Designing a minibinder against a YbaB/EbfC family protein

The target was a YbaB/EbfC DNA-binding family protein from Actinoplanes.

Target sequence: MRENVTKLPRIRVDDVVAALGPDLRPGADQVGVDDAGLVRVRVTAGGGVSAVEIAGRFAGVDALAAAILGAYRQALLKRMAARLVGGAGPDPAPPRDDAPGLTDERWLDWVRDALDRADRQLTAMGRARPAAEEITGPDRFVRVRVAGGVVTDVFIDAPRAAERSPDAVAADARSALDQAAHT

Starting binder, the first reference: SAEEMLRILLFLMDNMDDGEDPTLPYMIKETIEELKEEMSEEEILEEFGGGLSPRNYEIFKRVIEIVFEESQ

Modelled complex:
Amino acid sequence: MRENVTKLPRIRVDDVVAALGPDLRPGADQVGVDDAGLVRVRVTAGGGVSAVEIAGRFAGVDALAAAILGAYRQALLKRMAARLVGGAGPDPAPPRDDAPGLTDERWLDWVRDALDRADRQLTAMGRARPAAEEITGPDRFVRVRVAGGVVTDVFIDAPRAAERSPDAVAADARSALDQAAHT
Amino acid sequence: SAEEMLRILLFLMDNMDDGEDPTLPYMIKETIEELKEEMSEEEILEEFGGGLSPRNYEIFKRVIEIVFEESQ
């Protein structure tokens, strides 16, 4: 019997703010950074992508693509967290208290519907799988795969990227990600 | 890390009143896919599920099931 003493405590709002940074303001752009700190992606409050910056060297295009995706996902995470904090205005949200019945039921129904749809697709034999869409940046350096309204992958064309500056690749990634966000 | 990311994502799921954004459940699923390389289905549920509301525990359990079924 070792469950309650050895489990990590519940995360509080203050812990999320500390982990994600001090500038979680609703309506503001959010900047995500990859694990190495070399790629930055800026996401607007509306969900579009306004900037991609590549400030370092990478072992190859696969590492760079993963870093872009990671930075983008961190920016989306910050955007979601900012919306949560924004319910409290300029002050941090108070610690969460129990009011689960009202909001939990709507959220649970939405998640249940999304998961049920995915489940039916996984179990259907002979039906077409949900197609992933690819969005290619205007300069054809970067491709972005979108499934179910979510960016799932970033790909970089190694031959084309090898002949261009990182800034050119970053601009193409920004455009592809922004186009994905507006579909 | 994937463990830290999952704890943040589950916190957001437990506290958000935004049922229209598919990004959160997708990110939880992706993070569990990373963790499954190091943890079993039961280990993930035990390590991360203990602080969730009963409803969110069932959602989390369902997402874990989907991830582990897809790898079969």
């Amino acid at each position: 019997m070792r469950e309650n003493v050895t489990k990590l405590p519940r995360i509080r709002v203050d812990d999320v703010v500390a982990a994600l940074g001090p500038d979680l303001r609703p309506g503001a752009d959010q900047v995500g950074v990859d694990d190495a700190g070399l790629v930055r992606v800026r996401v607007t409050a509306g969900g579009g992508v306004s900037a991609v910056e590549i400030a370092g060297r990478f072992a190859g295009v696969d590492a760079l693509a993963a870093a872009i995706l990671g930075a983008y996902r961190q920016a989306l995470l910050k955007r979601m967290a900012a919306r949560l904090v924004g319910g409290a205005g300029p002050d941090p949200a108070p610690p969460r208290d129990d009011a689960p019945g009202l909001t939990d039921e709507r959220w649970l129904d939405w998640v249940r519907d999304a998961l049920d749809r995915a489940d039916r697709q996984l179990t259907a034999m002979g039906r077409a799988r949900p197609a992933a869409e690819e969005i290619t940046g205007p300069d054809r350096f970067v491709r972005v795969r979108v499934a179910g309204g979510v960016v799932t992958d970033v790909f970089i064309d190694a031959p084309r990227a090898a002949e261009r500056s990182p800034d050119a690749v970053a601009a193409d990634a920004r455009s592809a990600l922004d186009q994905a966000a507006h579909t | 890390s994937a463990e830290e990311m999952l704890r943040i994502l589950l916190f957001l799921m437990d506290n958000m009143d935004d049922g229209e954004d598919p990004t959160l459940p997708y990110m939880i699923k992706e993070t569990i896919e990373e963790l499954k390389e190091e943890m079993s289905e039961e280990e993930i549920l035990e390590e991360f599920g203990g602080g969730l509301s009963p409803r969110n525990y069932e959602i989390f359990k369902r997402v874990i099931e989907i991830v582990f079924e897809e790898s079969q």

Every structure and outcome here was predicted by computer, and none was measured.

1. Phe11Ile/Met27Trp, when placed in the starting binder, was predicted to be highly unfavorable to binding and was discarded. Binder Phe11 had nestled among target Ile11, Arg12, Val13, Val16 and Leu84, while binder Met27 lay against target Arg73. The mutant could not be positioned reliably. Isoleucine may have underfilled that largely nonpolar patch, or tryptophan may have been too bulky.

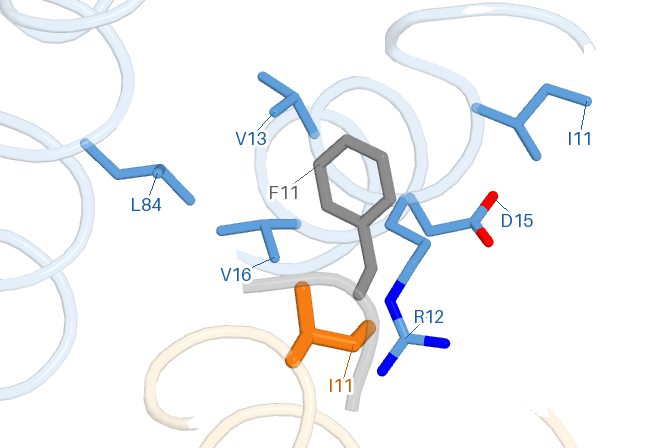
Phe11Ile near target Ile11, Val13, Val16 and Leu84, with the old side chain gray, the new one orange and target residues blue. The close-ups each come from a single predicted structure, whose polar contacts are dashed; a bond that most other predictions lack is treated as absent in the text.

2. The Asp14Glu/Glu20Asp/Pro25Ile form of the binder was predicted to grip the target more tightly and became the reference. Binder position 20 traded a glancing contact with target Trp110 for a salt bridge to Arg117, and position 25 left Trp110 for target Gln121 and Leu122. Together these gains may have outweighed the lost salt bridge between binder position 14 and target Arg10.

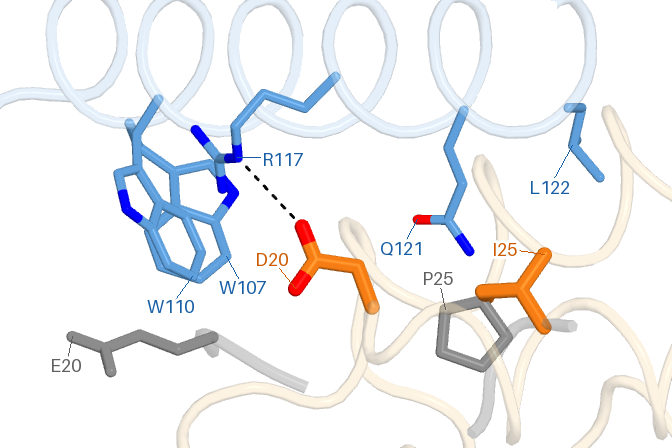
Pro25Ile and Glu20Asp with target Trp110, Arg117, Gln121 and Leu122.

3. A pair of acidic changes, Ile8Glu/Leu12Asp, greatly weakened predicted binding, so the reference stood. Binder Ile8 had grazed target Ala19, and binder Leu12 had rested on target Ala81. No dependable bound arrangement emerged, plausibly because carboxylates are costly to bury against nonpolar surfaces.

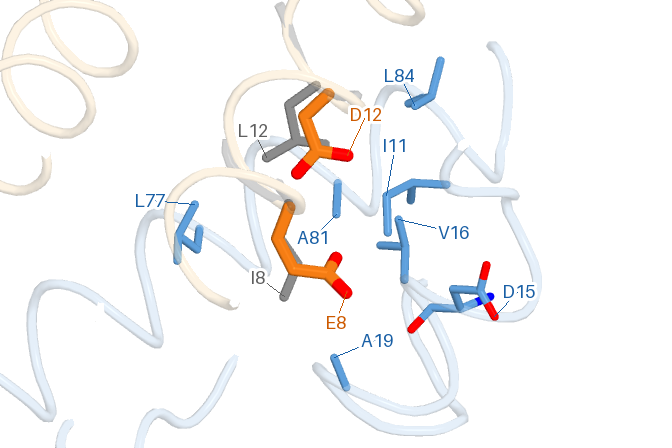
Leu12Asp and Ile8Glu, overlaid on the earlier design's pose, with target Val16, Ala19, Leu77 and Ala81.

4. In the prediction, Met16Ser/Asp21Leu seemed favorable to binding, and both changes were kept. Binder Met16, in a loop, had leaned on target Met80 and Leu84, whereas serine only brushed Met80, and binder Leu21 made no lasting contact. The benefit may have been indirect: binder Asp17 gained a salt bridge to target Arg83, binder Leu12 reached target Leu77, and binder Asp20 left target Arg117 for Met80.

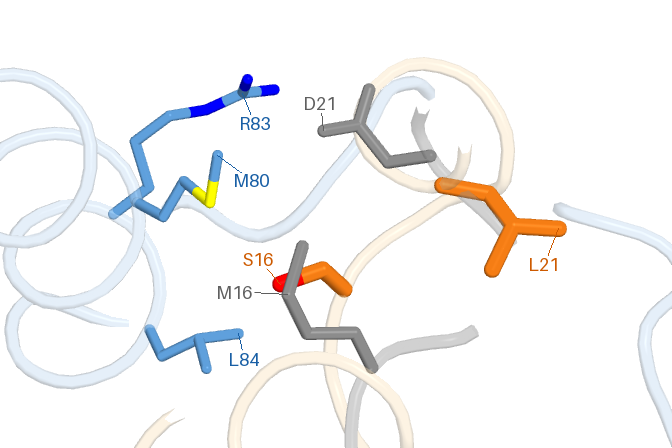
Met16Ser and Asp21Leu with target Met80, Arg83 and Leu84.

5. The Glu4Phe/Ile66Arg form held the target more tightly in the model and replaced the reference. Binder Phe4 settled onto target Ala19, which glutamate had scarcely reached. In the binder's fourth helix, Arg66 retained isoleucine's contact with target Leu122 and added a salt bridge to Asp119 and a hydrogen bond to Thr123. Arginine's nonpolar stem and charged tip suit such a mixed surface, although either change could have supplied the gain.

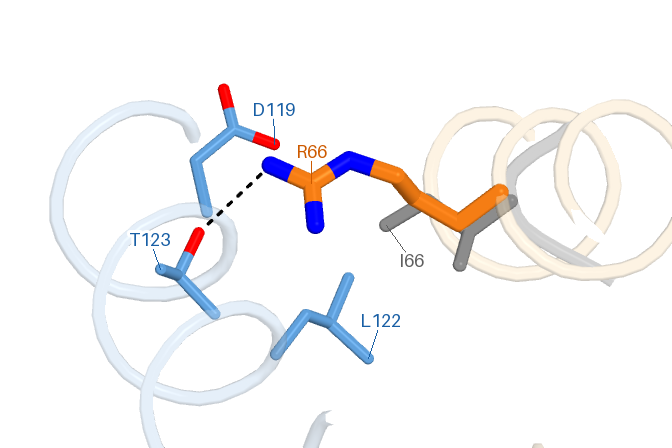
Ile66Arg with target Asp119, Leu122 and Thr123.

6. A fourfold substitution, Ala2Val/Ile32Val/Lys36Ala/Gly51Asp, strengthened predicted binding and was carried forward. Of these binder residues only Asp51 met the target, lying against the oppositely charged Arg10, which glycine had merely skimmed. Binder Lys29 and Arg66 also gained contacts with target Leu122, though Arg66 lost its salt bridge. No one change could be credited.

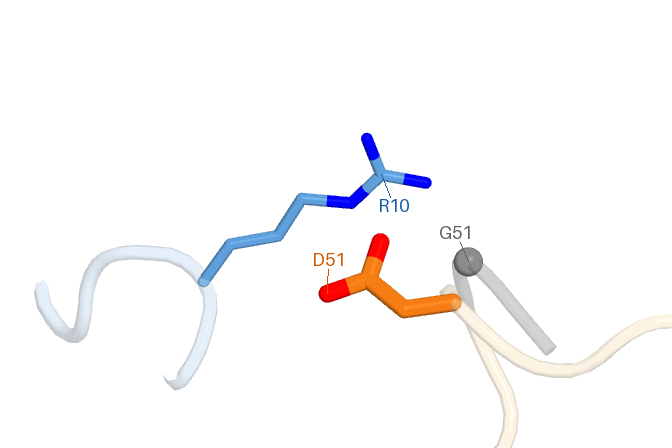
Gly51Asp with target Arg10.

7. Asp18Ala/Glu58Leu, when placed in the reference, seemed about neutral for predicted binding and was not adopted. Binder position 18 lost its salt bridge to target Arg117, while position 58 touched target Leu115 with either side chain. That bridge may have been dispensable, or offset by gains such as the restored pairing of binder Arg66 with target Asp119.

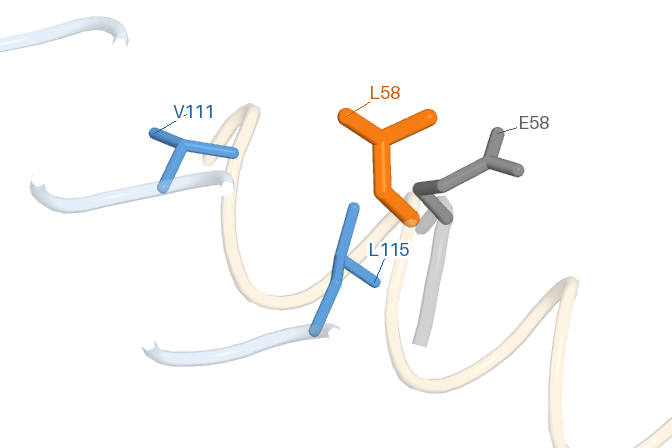
Glu58Leu with target Val111 and Leu115.

8. The Pro22Gln/Arg55Glu form was predicted to grip less tightly and was dropped. Binder Gln22 added a backbone hydrogen bond to target Gln121. Binder Glu55 removed a positive charge near target Arg117 and stayed on Trp110 and Val111, but lost Ala114. Binder Arg62 also slipped off target Leu115, so lost packing perhaps outweighed the better charge match.

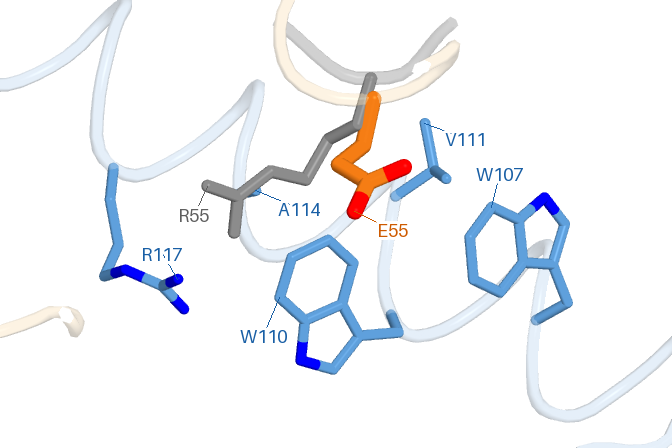
Arg55Glu with target Trp110, Val111, Ala114 and Arg117.

9. A set of smaller side chains, Phe4Leu/Arg7Val/Arg62Ala, sharply weakened computed binding and was rejected. Binder Val7 still met target Leu8 and Ile11, but binder Leu4 lost the ring's contacts with target Ile11 and Ala19. Binder Ala62 gave up both target Leu115 and the salt bridge to Asp119. The binder shifted, suggesting that one or both lost side chains had anchored it.

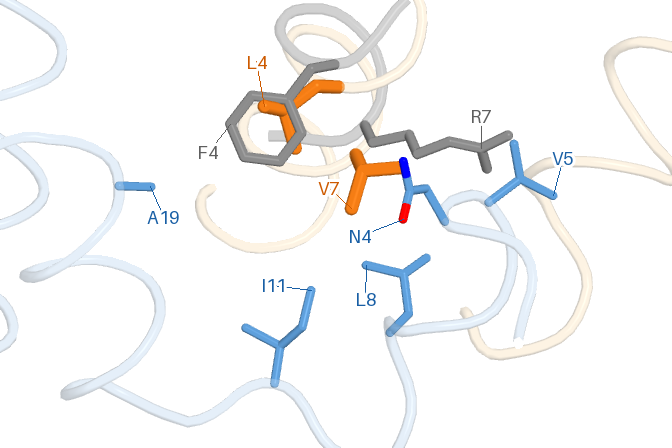
Arg7Val and Phe4Leu with target Leu8, Ile11 and Ala19.

10. Asn15Lys/Pro22Val/Tyr26Phe/Arg62Lys seemed very unfavorable to modelled binding, leaving the reference unchanged. Binder Lys15 stayed on target Leu84, and binder Val22 added target Val150. Binder Phe26 kept the ring's packing but, lacking a hydroxyl, lost hydrogen bonds to target Arg73 and the Thr152 backbone. Binder Lys62 failed to pair with target Asp119. These polar losses were plausible causes.

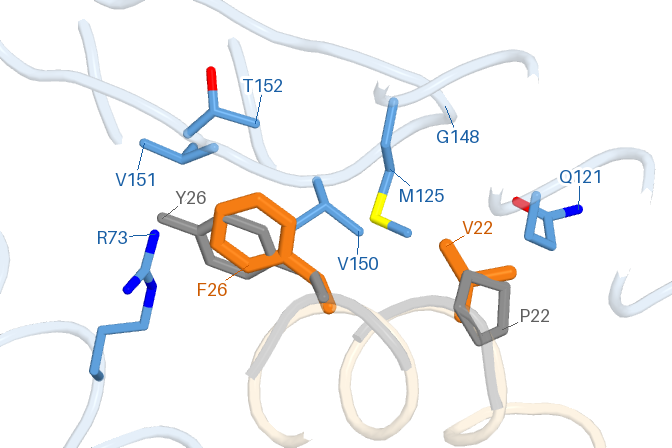
Tyr26Phe and Pro22Val with target Arg73, Gln121, Met125, Val150 and Thr152.

11. The Asp17Arg/Ile25Asn form was predicted to bind more tightly and became the reference. Binder Asp17 had by then only grazed target Arg83, whereas arginine formed a salt bridge with target Asp91. Binder Asn25 exchanged packing against target Ala118, Gln121 and Leu122 for a hydrogen bond to Gln121. The new polar contacts may have repaid that loss, even as binder Asp18 left target Arg117 for the like-charged Asp91.

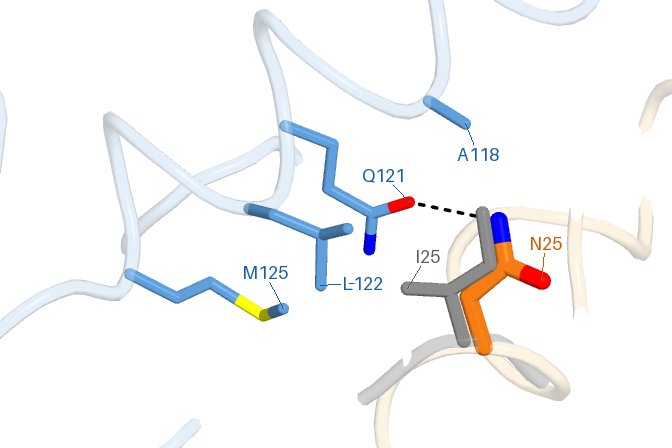
Ile25Asn with target Ala118, Gln121 and Leu122.

12. Two enlargements, Asn15Gln/Pro22Phe, weakened predicted binding severely and were not kept. Local contacts did not explain this, since binder Gln15 still touched target Leu84 and binder Phe22 added packing against target Gln121. Elsewhere, however, binder Phe11 lost target Leu84, and binder Arg17 parted from target Asp91.

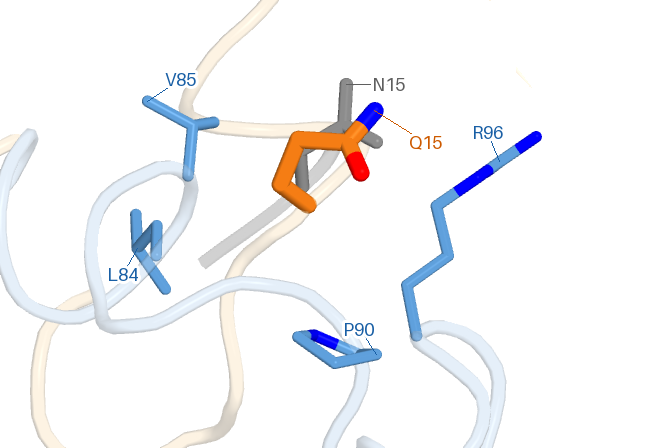
Asn15Gln with target Leu84, Val85, Pro90 and Arg96.

13. Thr23Met/Leu24Asp/Lys29Arg, when placed in the reference, was computed to be strongly unfavorable to binding and was set aside. Binder Thr23 and Leu24 had both pressed against target Met80, with the threonine also reaching Leu76, while binder Lys29 was peripheral. The mutant yielded no trustworthy complex. A charge facing that nonpolar surface was a likely, but unproven, cause.

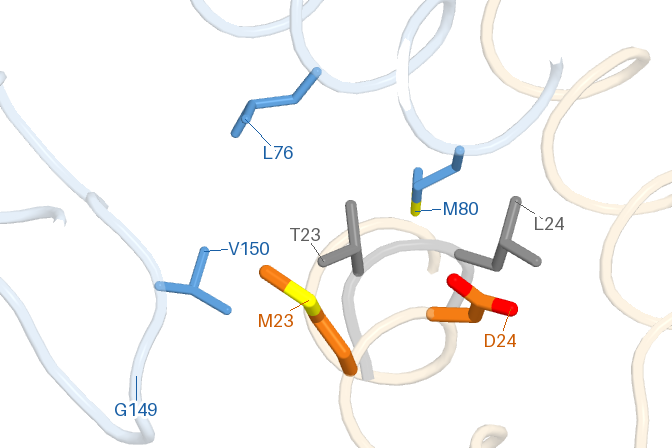
Thr23Met and Leu24Asp with target Leu76, Met80 and Val150.

14. The Tyr26Glu/Arg66Ile form had a far looser predicted grip, and the reference remained. Binder Glu26 made a salt bridge with target Arg73 but surrendered the ring's contacts with Met125, Val150 and Thr152. Binder Ile66 still lay on target Leu122, without arginine's hydrogen bonds. The new ion pair apparently could not make up for these losses.

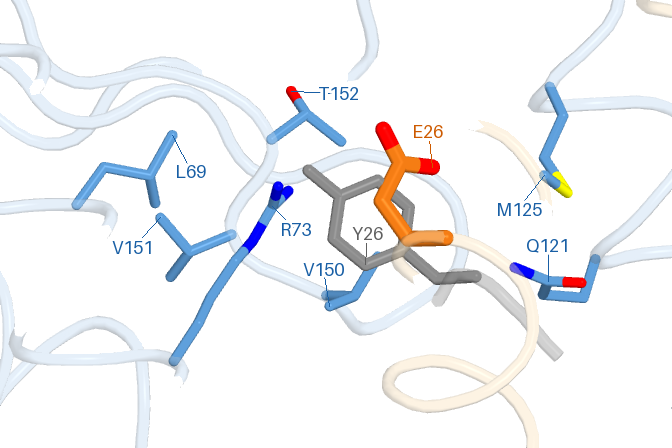
Tyr26Glu with target Arg73, Met125, Val150 and Thr152.

15. Changes in two helices, Pro22Gly/Glu30Asp/Glu70Tyr, greatly reduced expected binding and were discarded. Binder Gly22 kept the backbone hydrogen bond to target Gln121, binder Asp30 kept the salt bridge to target Arg73, and position 70 stayed marginal. These contacts explained little. Glycine's flexibility may have unsettled the nearby loop, where binder Arg17 lost packing against target Asp91.

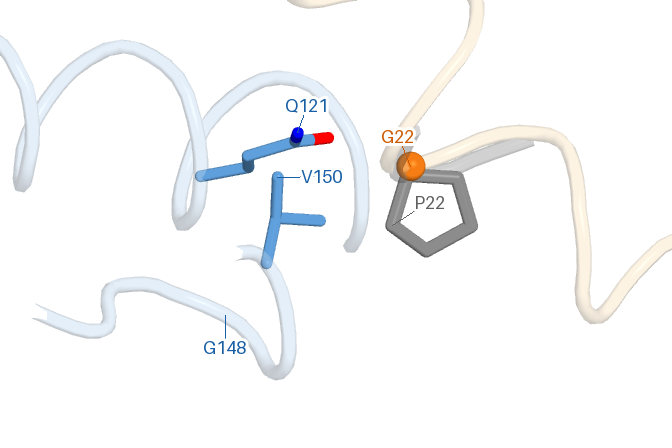
Pro22Gly with target Gln121, Gly148 and Val150.

16. Leu24Trp/Arg66Val seemed highly unfavorable to predicted binding and was not adopted. Binder Trp24 kept target Met80 and added Leu77, but neighboring binder Thr23 lost target Leu76, possibly through crowding. Binder Val66 preserved packing against target Leu122 while losing the hydrogen bonds to its backbone and to Thr123. Either change could have been responsible.

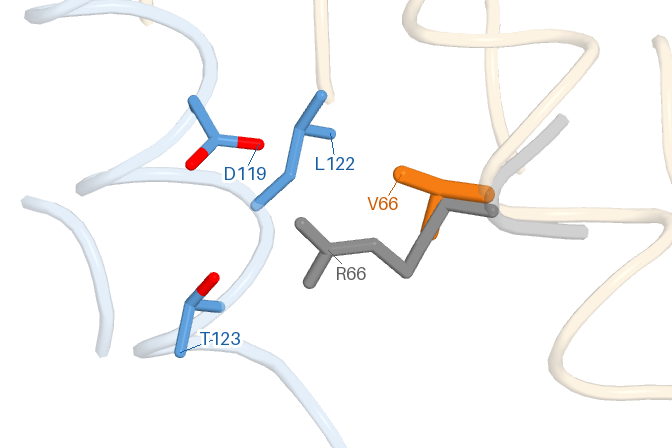
Arg66Val with target Asp119, Leu122 and Thr123.

The best design was mutant 11, which had a confidently modelled interface and was predicted to bind far better than the start. Relative to the start, it carried Ala2Val/Glu4Phe/Asp14Glu/Met16Ser/Asp17Arg/Glu20Asp/Asp21Leu/Pro25Asn/Ile32Val/Lys36Ala/Gly51Asp/Ile66Arg.

Final binder: SVEFMLRILLFLMENSRDGDLPTLNYMIKETVEELAEEMSEEEILEEFGGDLSPRNYEIFKRVIERVFEESQ

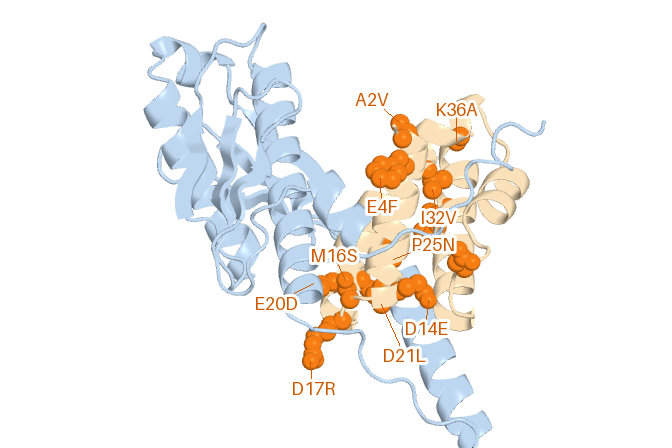
The final complex, with the target pale blue, the binder pale orange and side chains that differ from the start as orange spheres.

Because every mutant combined changes, the preferences at single positions were inferences. On the binder's first helix, the predictions favored aromatic Phe4 and Phe11 flanking nonpolar Ile8, together covering target Ile11, Val16, Ala19 and Leu84. On the second, they favored uncharged, moderately sized Thr23 and Leu24 against target Met80, and binder Tyr26, whose ring met target Met125 and Val150 while its hydroxyl could bond to the Thr152 backbone.

Around this packing, the predictions favored well-matched polar groups: binder Arg17 for target Asp91, binder Asn25 for target Gln121, and acids at binder positions 20 and 30 for target Arg83 and Arg73. On the fourth helix they favored arginines at 62 and 66, long enough to lie on target Leu115 and Leu122 while bonding to Asp119 and Thr123. They argued against acids at binder positions 8, 12 and 24, against shrinking the aromatic residues or those two arginines, and against replacing binder Asn15 or Pro22, since every mutant that did so fared worse.